Student: The target is a tetratricopeptide repeat protein from Priestia megaterium, possibly just one domain of it, and the binder is an antibody Fv.

Target sequence: MYFVSANAEFYLENYKEAKQQLNQAVKYDSTFHEAYYNLALVNMKLNDIPAATQNIDKAIALEPQNEKYEKLKQEIGN

Starting design: VH: EVQLVESGGGLIQPGGSLRLSCAASGLTVSGYLMSWVRQAPGKGLEWVSVISLIGHTRYADSVKGRFTISRDNSKNTLYLQMNSLRAEDTAVYYCARYDIPFQSWGQGTLVTVSS VL: DIQMTQSPSSLSASVGDRVTITCQASQDIWILLNWYQQKPGKAPKLLIYDASDLQTGVPSRFSGSGSGTDFTFTISSLQPEDIATYYCQQLHSSQWTFGQGTRLEIK

Backbone model:
């Protein structure tokens, strides 16, 4: 599955591959808030702060009471 | 129930070669991040190698160029080919599903490299 | 390579004590640090991932905290079954180094 494989590639520092696979995951399920959170992490590693902000905002919109997502948004803003 | 069973350990002289096997049941080795981790007797844990679902590999610097991680999906088995063995390679070798957060570990197989 | 230094190397504590183990990274690893428990003769068991997230089925007396270079593992009230060696591992770089381990014993 794209989400499991993307997570593996993230830990191998294969961030472009992880991004491509996470984009496939959200294409199949646009409500997959964990995949949006992981996209934010990947885009931070790729130094794409605007994309990371869009991704974490989407994760928060889908799961607004998740403290982990709010914490990451604050980290991106710093 | 997930089971990972390592085999192929034993006594070998320096410079020799061994291939370790990790037979899996309850999971498909090609579907997860799979790793080898070793532990010298009485010592701490040392990560050795990893293979991703799509076949990307990484190695600890201490084994790079000498060890090769691979898998045979038809046999649902992970391998570690160990060449040019040295005394410092003496350890129990664990096979593991290494995903975060879900991990599964085998019980290990002992490799002893001694003159 | 990122070096991981655990403190202390060993400790003895009584049942019910609060136990604290630290792990220091030689470089900023953000939160990509795991804690493992290993009992004698057994494979390691993942307890905590990403510095503070508790693995399913792990008792709530176990906790982790920290980010950057300084990380803390805590057992809030030591139980007899917690006798083990504890390891941290960083997964920030492709050299997934472990700390040297902390052996925990009951007084």
């Amino acid at each position: 599955m794209y989400f499991v494989s993307a997570n593996a590639e993230f830990y191998l520092e294969n961030y472009k591959e992880a991004k491509q696979q996470l984009n496939q995951a959200v294409k199949y399920d646009s409500t997959f808030h964990e995949a949006y959170y992981n996209l934010a992490l990947v885009n931070m590693k790729l130094n794409d702060i605007p994309a990371a902000t869009q991704n974490i905002d989407k994760a928060i919109a889908l799961e607004p009471q998740n403290e982990k997502y709010e914490k990451l948004k604050q980290e991106i803003g710093n | 129930e997930v089971q990972l069973v390592e085999s192929g350990g034993g006594l070998i002289q320096p410079g020799g070669s061994l291939r370790l096997s990790c037979a899996a049941s309850g999971l498909t080795v090609s579907g997860y991040l799979m790793s080898w981790v070793r532990q010298a007797p009485g010592k701490g844990l040392e990560w050795v190698s990893v293979i991703s679902l799509i076949g990307h590999t990484r190695y600890a610097d201490s084994v790079k160029g000498r060890f090769t991680i691979s898998r045979d999906n038809s046999k649902n088995t992970l391998y570690l080919q160990m060449n040019s063995l040295r005394a410092e390679d003496t350890a129990v070798y664990y096979c593991a599903r290494y995903d975060i957060p879900f991990q599964s570990w085998g019980q290990g197989t002992l490799v002893t490299v001694s003159s | 390579d990122i070096q991981m230094t655990q403190s202390p190397s060993s400790l003895s504590a009584s049942v019910g004590d609060r136990v604290t183990i630290t792990c220091q990274a030689s470089q900023d690893i953000w939160i990509l640090l795991n804690w493992y428990q290993q009992k004698p003769g057994k494979a390691p068991k993942l307890l905590i991932y990403d510095a503070s997230d508790l693995q399913t089925g792990v008792p709530s007396r176990f906790s982790g905290s920290g980010s950057g270079t300084d990380f803390t593992f805590t057992i809030s009230s030591l139980q007899p079954e917690d006798i083990a060696t504890y390891y941290c591992q960083q997964l920030h770089s492709s050299q997934w180094t472990f700390g040297q381990g902390t052996r925990l014993e009951i007084k």

Where does the antibody sit?

Tutor: On a mostly helical surface, where exposed Phe10, Tyr11, Leu12 and Leu41 lie among charged groups such as Glu9, Lys68 and Glu75. Residues marked VH or VL are the antibody's, numbered sequentially along each chain; all others are the target's. Every structure and binding outcome here comes from a computer prediction, not a laboratory measurement.

Student: What happens with VH Gly31→Ile and VH Arg58→Met?

Tutor: The design ranks far lower than the start, with no reliable pose. VH Gly31 only grazed Val4, but VH Arg58 lay against Leu12 and hydrogen-bonded to its backbone and to Asn14. Methionine cannot donate those bonds, a plausible cause.

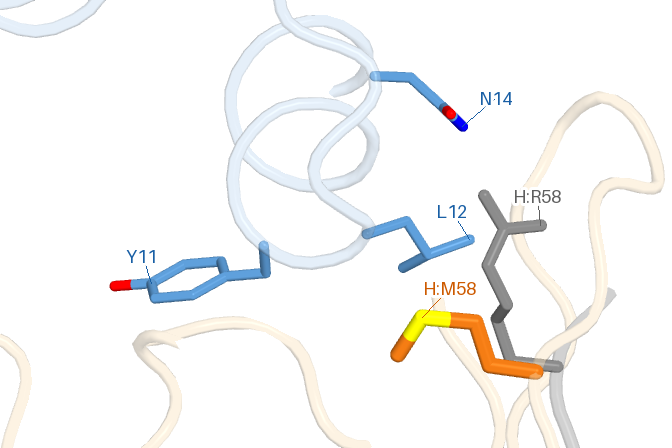
VH Arg58→Met near Tyr11, Leu12 and Asn14, with the old side chain gray, the new one orange and target residues blue. These views use one predicted model apiece and draw its polar contacts as dashes; a bond that most other predictions lack is treated as absent in the text.

Student: Back at the start, what about VH Ser52→Arg, VH Asp99→Phe and VL Ser94→Gly?

Tutor: Predicted binding is greatly reduced, and the placement is uncertain. VH Ser52 hydrogen-bonded to Glu9, VH Asp99 brushed Val4, and the VL Ser94 backbone bonded to Glu13. Arginine complements glutamate in charge but may not fit a serine's space.

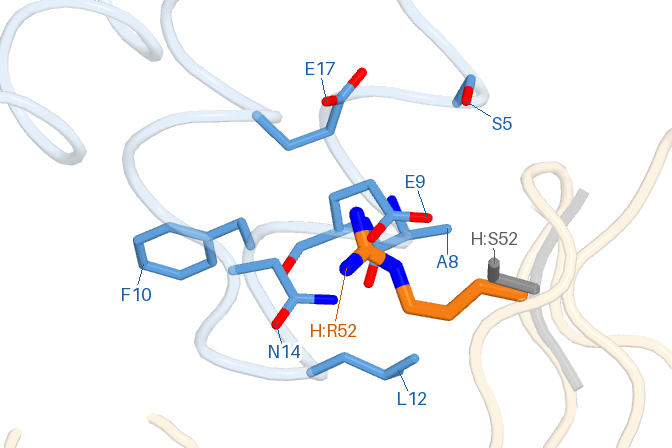
VH Ser52→Arg, laid onto the earlier design's pose, near Ala8, Glu9 and Leu12.

Student: And VH Ser52→Arg with VL Leu32→Asp and VL Asp50→Lys?

Tutor: This ranks far lower, again without a trustworthy pose. Besides replacing the serine, it puts a charge where VL Leu32 met hydrophobic Phe10 and removes the VL Asp50 group that bonded to Tyr11. Any of these could hurt.

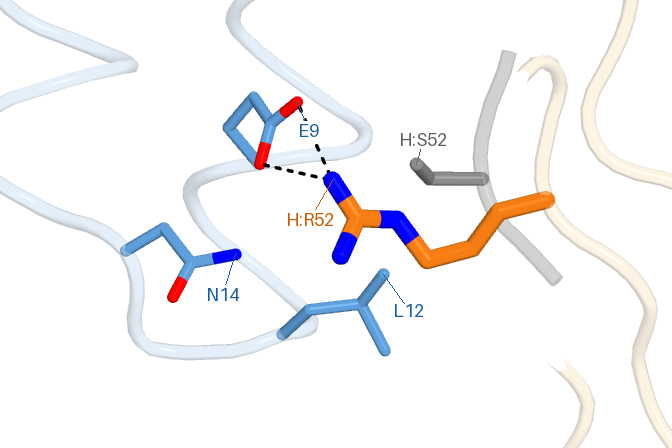
VH Ser52→Arg beside Glu9, Leu12 and Asn14.

Student: How about VH Leu53→Ile, VL Leu32→Ile and VL Ser93→Asn?

Tutor: Predicted binding is reduced. VH Ile53 keeps Ser5 and adds Val4, VL Ile32 trades Phe10 for Tyr11, and VL Asn93 gains a backbone bond to Glu13. Leaving Phe10 may matter, but the contacts offer no clear explanation.

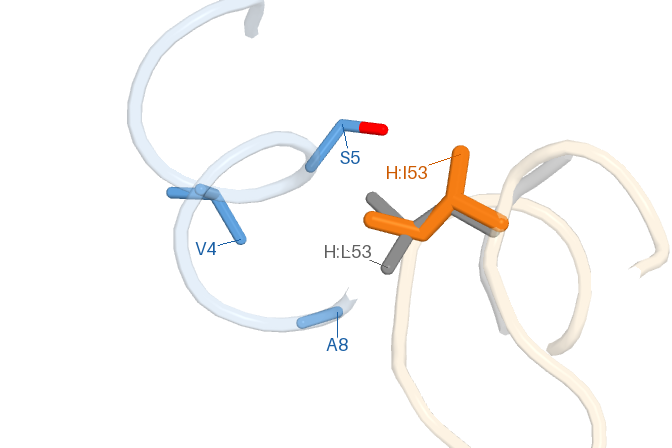
VH Leu53→Ile beside Val4, Ser5 and Ala8.

Student: What do VH Ile100→Val and VL Trp30→Asn do?

Tutor: They rank far lower. In CDR-H3, VH Ile100 rested on Tyr11 and made a backbone bond to Asn7; the shorter valine loses that bond and hardly reaches Tyr11. VL Asn30 keeps the tryptophan's bond to Glu75 but not its contact with Leu41. Both changes shed hydrophobic contact, which probably costs.

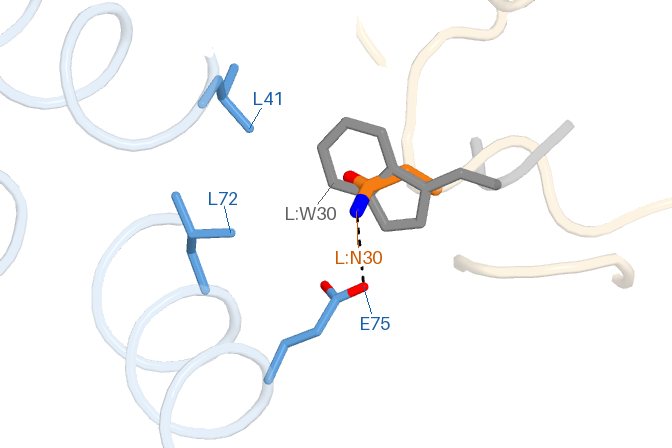
VL Trp30→Asn near Leu41, Leu72 and Glu75.

Student: Suppose we make VH Arg58→Val, VL Leu32→Ile and VL Asp53→Glu?

Tutor: Predicted binding is reduced. VH Val58 still touches Leu12 but loses the arginine's hydrogen bonds, while VL Ile32 stays on Phe10 this time. VL Glu53, despite keeping the charge, drops the salt bridge to Lys68. New contacts elsewhere apparently fail to compensate.

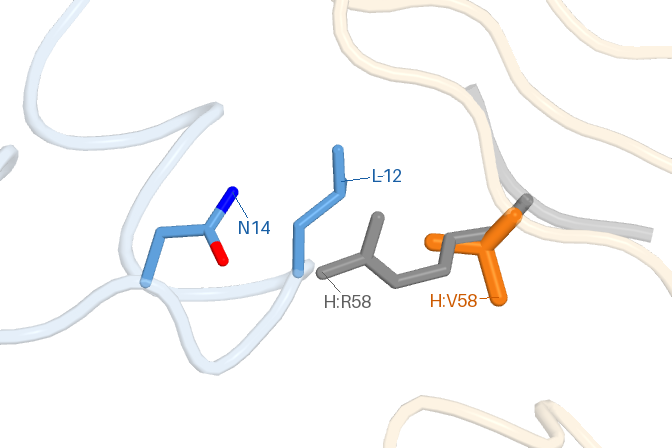
VH Arg58→Val beside Leu12 and Asn14.

Student: And VH Leu53→Lys with VL Ser94→Ala?

Tutor: The pair ranks far lower and has no dependable pose. Lysine brings a charge to where leucine lay against Ser5, which may be unfavorable. VL Ser94 bonded to Glu13 through its backbone, something alanine could in principle preserve.

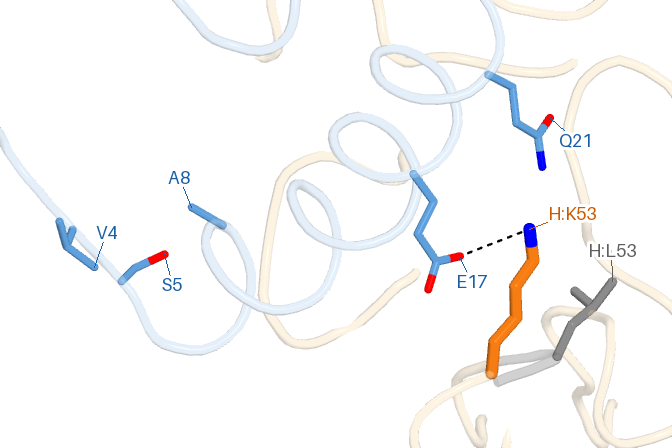
VH Leu53→Lys near Val4, Ser5, Ala8 and Glu17.

Student: What about VH Leu53→Pro and VL His92→Asp?

Tutor: Predicted binding is improved, making this the best design so far. VH Pro53 keeps Ser5 and adds Ala8, and its ring may steady CDR-H2. VL His92 only skimmed Glu13 and Lys45, whereas aspartate forms a salt bridge with Lys45. VL Trp30 also gains Met44, though VL Asp53 loses its bridge to Lys68. Either change could be responsible, and both carry forward.

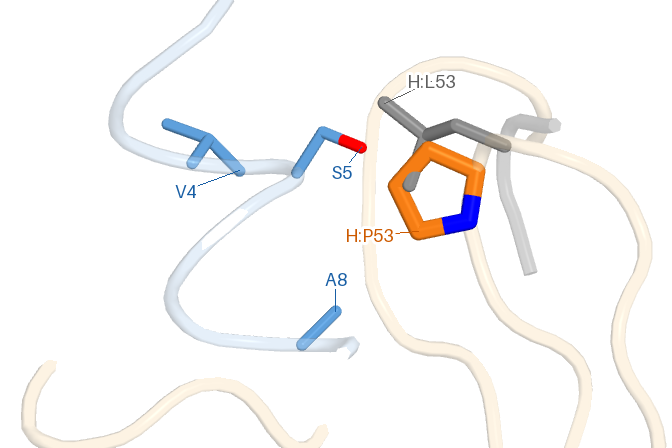
VH Leu53→Pro beside Val4, Ser5 and Ala8.

Student: On that design, what do VH Tyr32→Arg and VH Ser52→Gln do?

Tutor: Predicted binding is sharply reduced, with no settled pose. VH Tyr32 lay against Val4, a poor partner for a charge. Glutamine can hydrogen-bond, but may be too long to meet Glu9 as serine did.

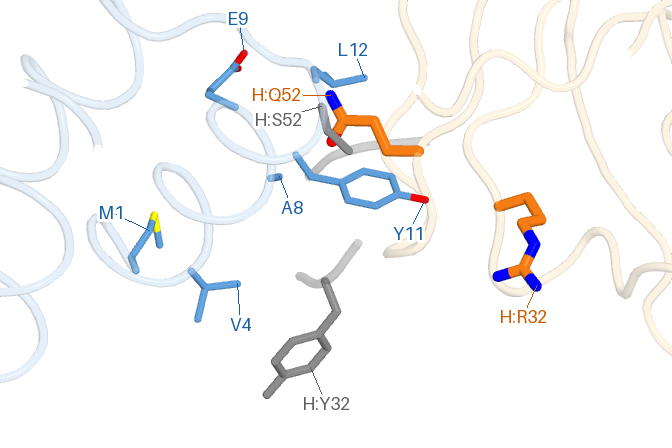
VH Ser52→Gln and VH Tyr32→Arg near Val4, Ala8, Glu9 and Leu12.

Student: And VH Ser52→Pro with VL Asp53→Tyr?

Tutor: That ranks far lower. Proline touches Leu12 but has no hydroxyl for Glu9, and its neighbors come away: VH Pro53 from Ser5, VH Ile54 from Glu9 and Glu17. VL Tyr53 keeps contact with Lys68 and adds Lys71, so the disturbed CDR-H2 looks the likelier cause.

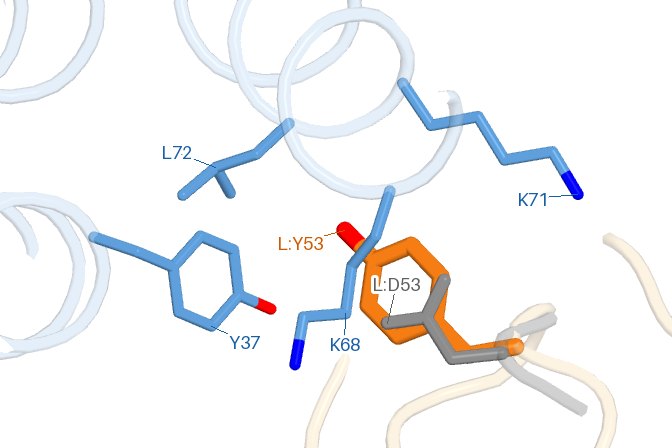
VL Asp53→Tyr near Tyr37, Lys68, Lys71 and Leu72.

Student: How do VH Gly31→Asp, VH Asp99→Glu, VL Leu32→Phe and VL Ser94→Ala fare?

Tutor: They rank higher, and all enter the best design so far. Both VH positions still only graze Val4, and VL Ala94 keeps the backbone bond to Glu13. VL Phe32 retains Phe10 and trades Lys45 for Leu41, a hydrophobic setting that suits an aromatic ring. VH Val50 also reaches Leu12, and VL Asp50 pairs with Lys68. The phenylalanine is a plausible contributor, but its effect isn't isolated.

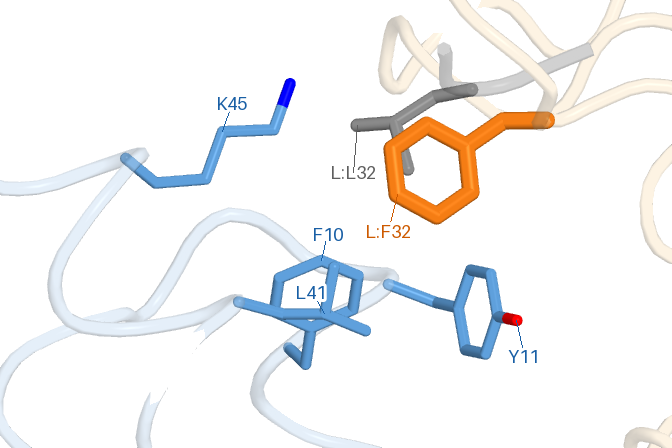
VL Leu32→Phe among Phe10, Tyr11, Leu41 and Lys45.

Student: From there, what about VH Ile54→Val, VH Arg58→Tyr and VH Ile100→Val?

Tutor: Predicted binding is much reduced, and no convincing pose emerges. The valines shorten side chains that lay against Glu9 and Glu17, and against Tyr11, respectively. Tyrosine probably cannot reproduce the arginine's bonds to Leu12 and Asn14.

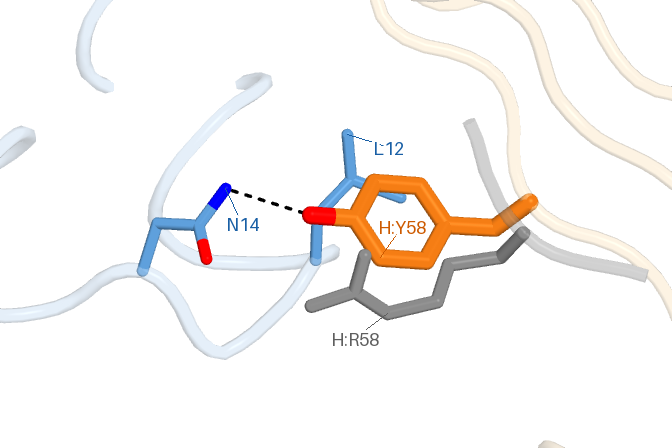
VH Arg58→Tyr beside Leu12 and Asn14.

Student: And VH Thr57→Phe with VL Phe32→Trp?

Tutor: The design ranks lower. VH Phe57 loses the threonine's faint touch on Leu12. VL Trp32 keeps Phe10 and Leu41 and adds Tyr11, but VH Val50 and VH Arg58 no longer nestle against Leu12. The added bulk may shift the antibody off that leucine.

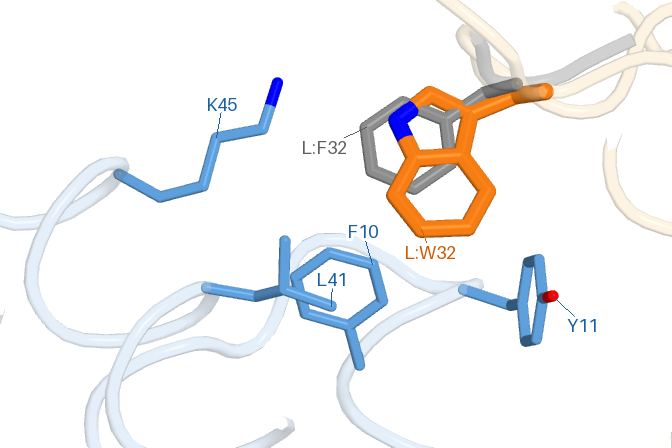
VL Phe32→Trp among Phe10, Tyr11, Leu41 and Lys45.

Student: What happens with VL Asp92→Lys and VL Ser93→His?

Tutor: Predicted binding is essentially unchanged, so the best design so far stays. The salt bridge to Lys45 gives way to neighboring positive charges. VL His93 hydrogen-bonds to Glu13, which serine only brushed, while VL Ala94 loses its bond there. Either histidine compensates or the bridge matters less than it seems.

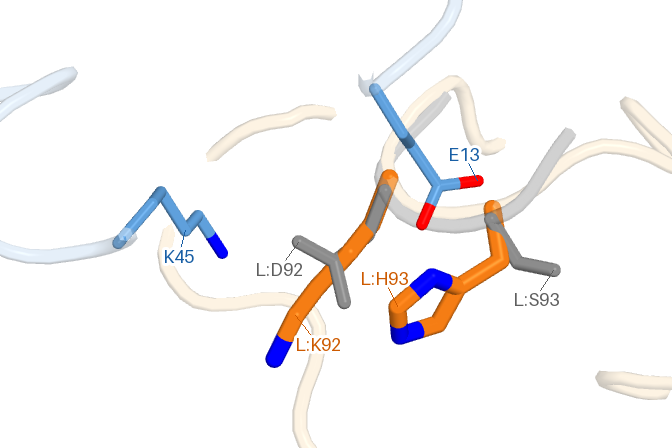
VL Asp92→Lys and VL Ser93→His near Glu13 and Lys45.

Student: How about VH Pro53→Gln and VH His56→Phe?

Tutor: They rank far lower, leaving the pose unresolved. Glutamine replaces the compact ring that met Ser5 and Ala8. VH His56 hydrogen-bonded to Glu9 and Asn14, and phenylalanine lacks the ring nitrogens to do so.

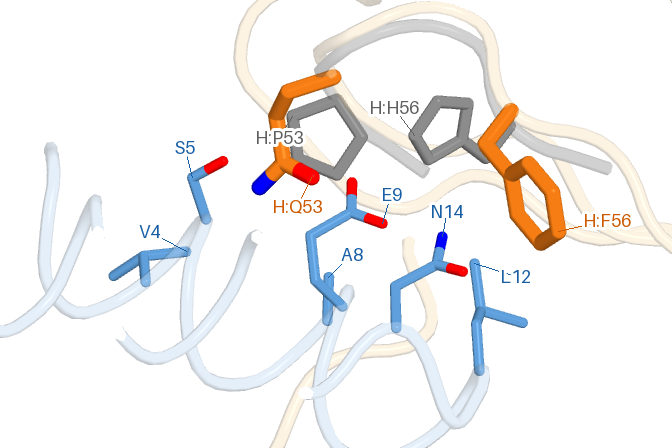
VH His56→Phe and VH Pro53→Gln near Ser5, Ala8, Glu9 and Asn14.

Student: And VH Ile100→Val, VL Ile31→Val, VL Asp53→Phe and VL Asp92→Pro?

Tutor: Predicted binding is greatly reduced. VH Val100 still meets Tyr11, VL Val31 reaches Glu75, VL Phe53 lies along Lys68 and Lys71, and VL Pro92 touches Phe10, Tyr11, Tyr15 and Lys45. However, both replaced aspartates lose their salt bridges, to Lys68 and Lys45, and VL Asp50 loses its own to Lys68. Extra nonpolar contact seems a poor exchange, though the valines may also contribute.

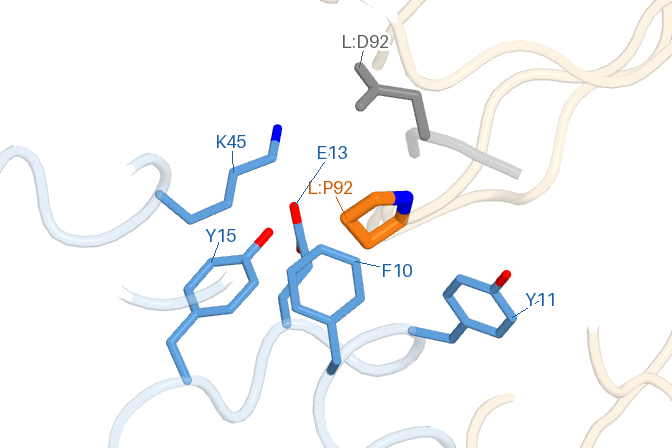
VL Asp92→Pro among Phe10, Tyr11, Tyr15 and Lys45.

Student: What do VH Ser52→Pro, VH Ile100→Arg and VL Asp50→Phe do?

Tutor: Together they rank far lower. Proline again trades the Glu9 bond for contact with Leu12. VH Arg100 leaves Tyr11 and brings a positive charge near Lys68, just as VL Phe50 abandons that lysine's salt bridge for Tyr37 and Leu41. Repulsion probably compounds the losses.

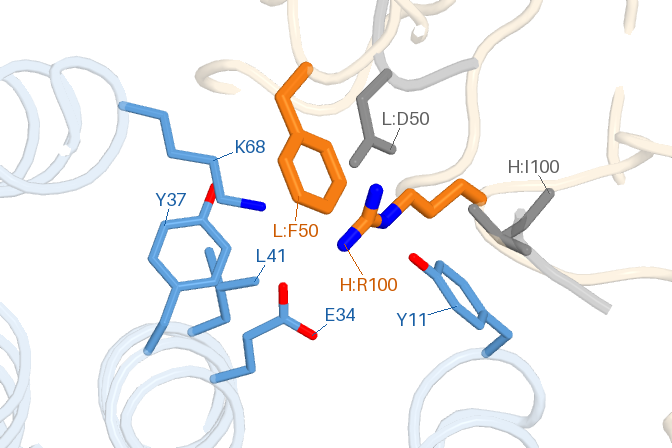
VL Asp50→Phe and VH Ile100→Arg near Tyr11, Tyr37, Leu41 and Lys68.

Student: And VH Ile54→Met, VL Trp30→Phe and VL Asp53→Ala?

Tutor: Predicted binding is improved, and all are kept. Flexible VH Met54 maintains contact with Glu9 and Glu17. VL Phe30 stays on Leu72 and Glu75 and exchanges Leu41 for Met44. VL Ala53 touches Lys68 without the salt bridge, while VL Tyr49 gains a hydrogen bond to it. VH Arg58 loses its Asn14 bond. A closer hydrophobic fit may explain the gain, but no single change can be credited.

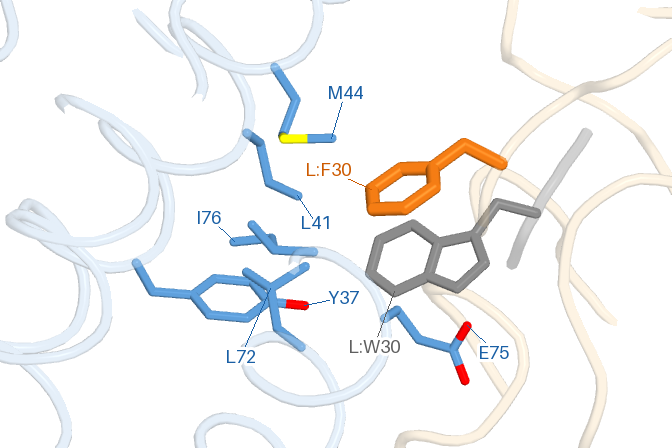
VL Trp30→Phe near Leu41, Met44, Leu72 and Glu75.

Student: Which design is best overall?

Tutor: That one, which ranks far higher than the start and has a confidently predicted interface. It carries VH Asp31, VH Pro53, VH Met54 and VH Glu99, with VL Phe30, VL Phe32, VL Ala53, VL Asp92 and VL Ala94.

Final design: VH: EVQLVESGGGLIQPGGSLRLSCAASGLTVSDYLMSWVRQAPGKGLEWVSVISPMGHTRYADSVKGRFTISRDNSKNTLYLQMNSLRAEDTAVYYCARYEIPFQSWGQGTLVTVSS VL: DIQMTQSPSSLSASVGDRVTITCQASQDIFIFLNWYQQKPGKAPKLLIYDASALQTGVPSRFSGSGSGTDFTFTISSLQPEDIATYYCQQLDSAQWTFGQGTRLEIK

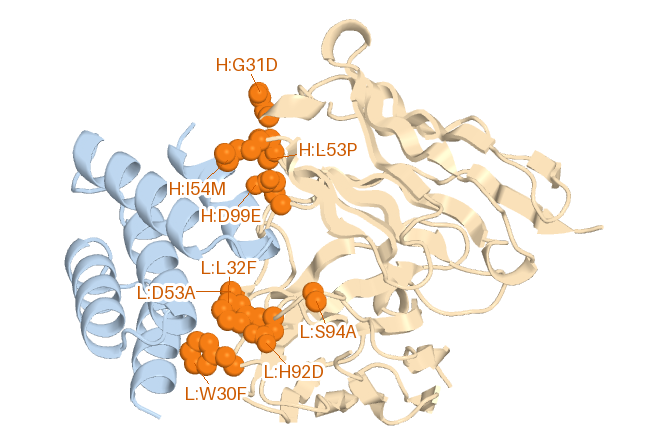
The whole final complex, with the target pale blue, the binder pale orange and side chains that differ from the start as orange spheres.

Student: So what does this target want from a binder?

Tutor: The predictions favor a hydrophobic center edged by well-placed polar groups. VH Ile100, VL Leu91 and VL Trp96 cover Tyr11, while VH Val50 and VL Trp96 meet Leu12. Phenylalanines suit VL 32, against Phe10 and Leu41, and VL 30, against Met44 and Leu72. Compact VH Pro53 fits by Ala8.

On the polar side, they favor small VH Ser52 for Glu9, VH His56 for Glu9 and Asn14, and VH Arg58 for the Leu12 backbone. Aspartate at VL 92 complements Lys45 but appears replaceable, and alanine serves at VL 53 and VL 94.

Avoid replacing VH Ser52, VH His56, VH Arg58 or VH Ile100: every design that does so ranks lower, though always with other changes alongside. The predictions also discourage charge against the hydrophobic patch, positive charge near Lys68, and bulk that adds contacts while loosening the hold on Glu9 or Leu12.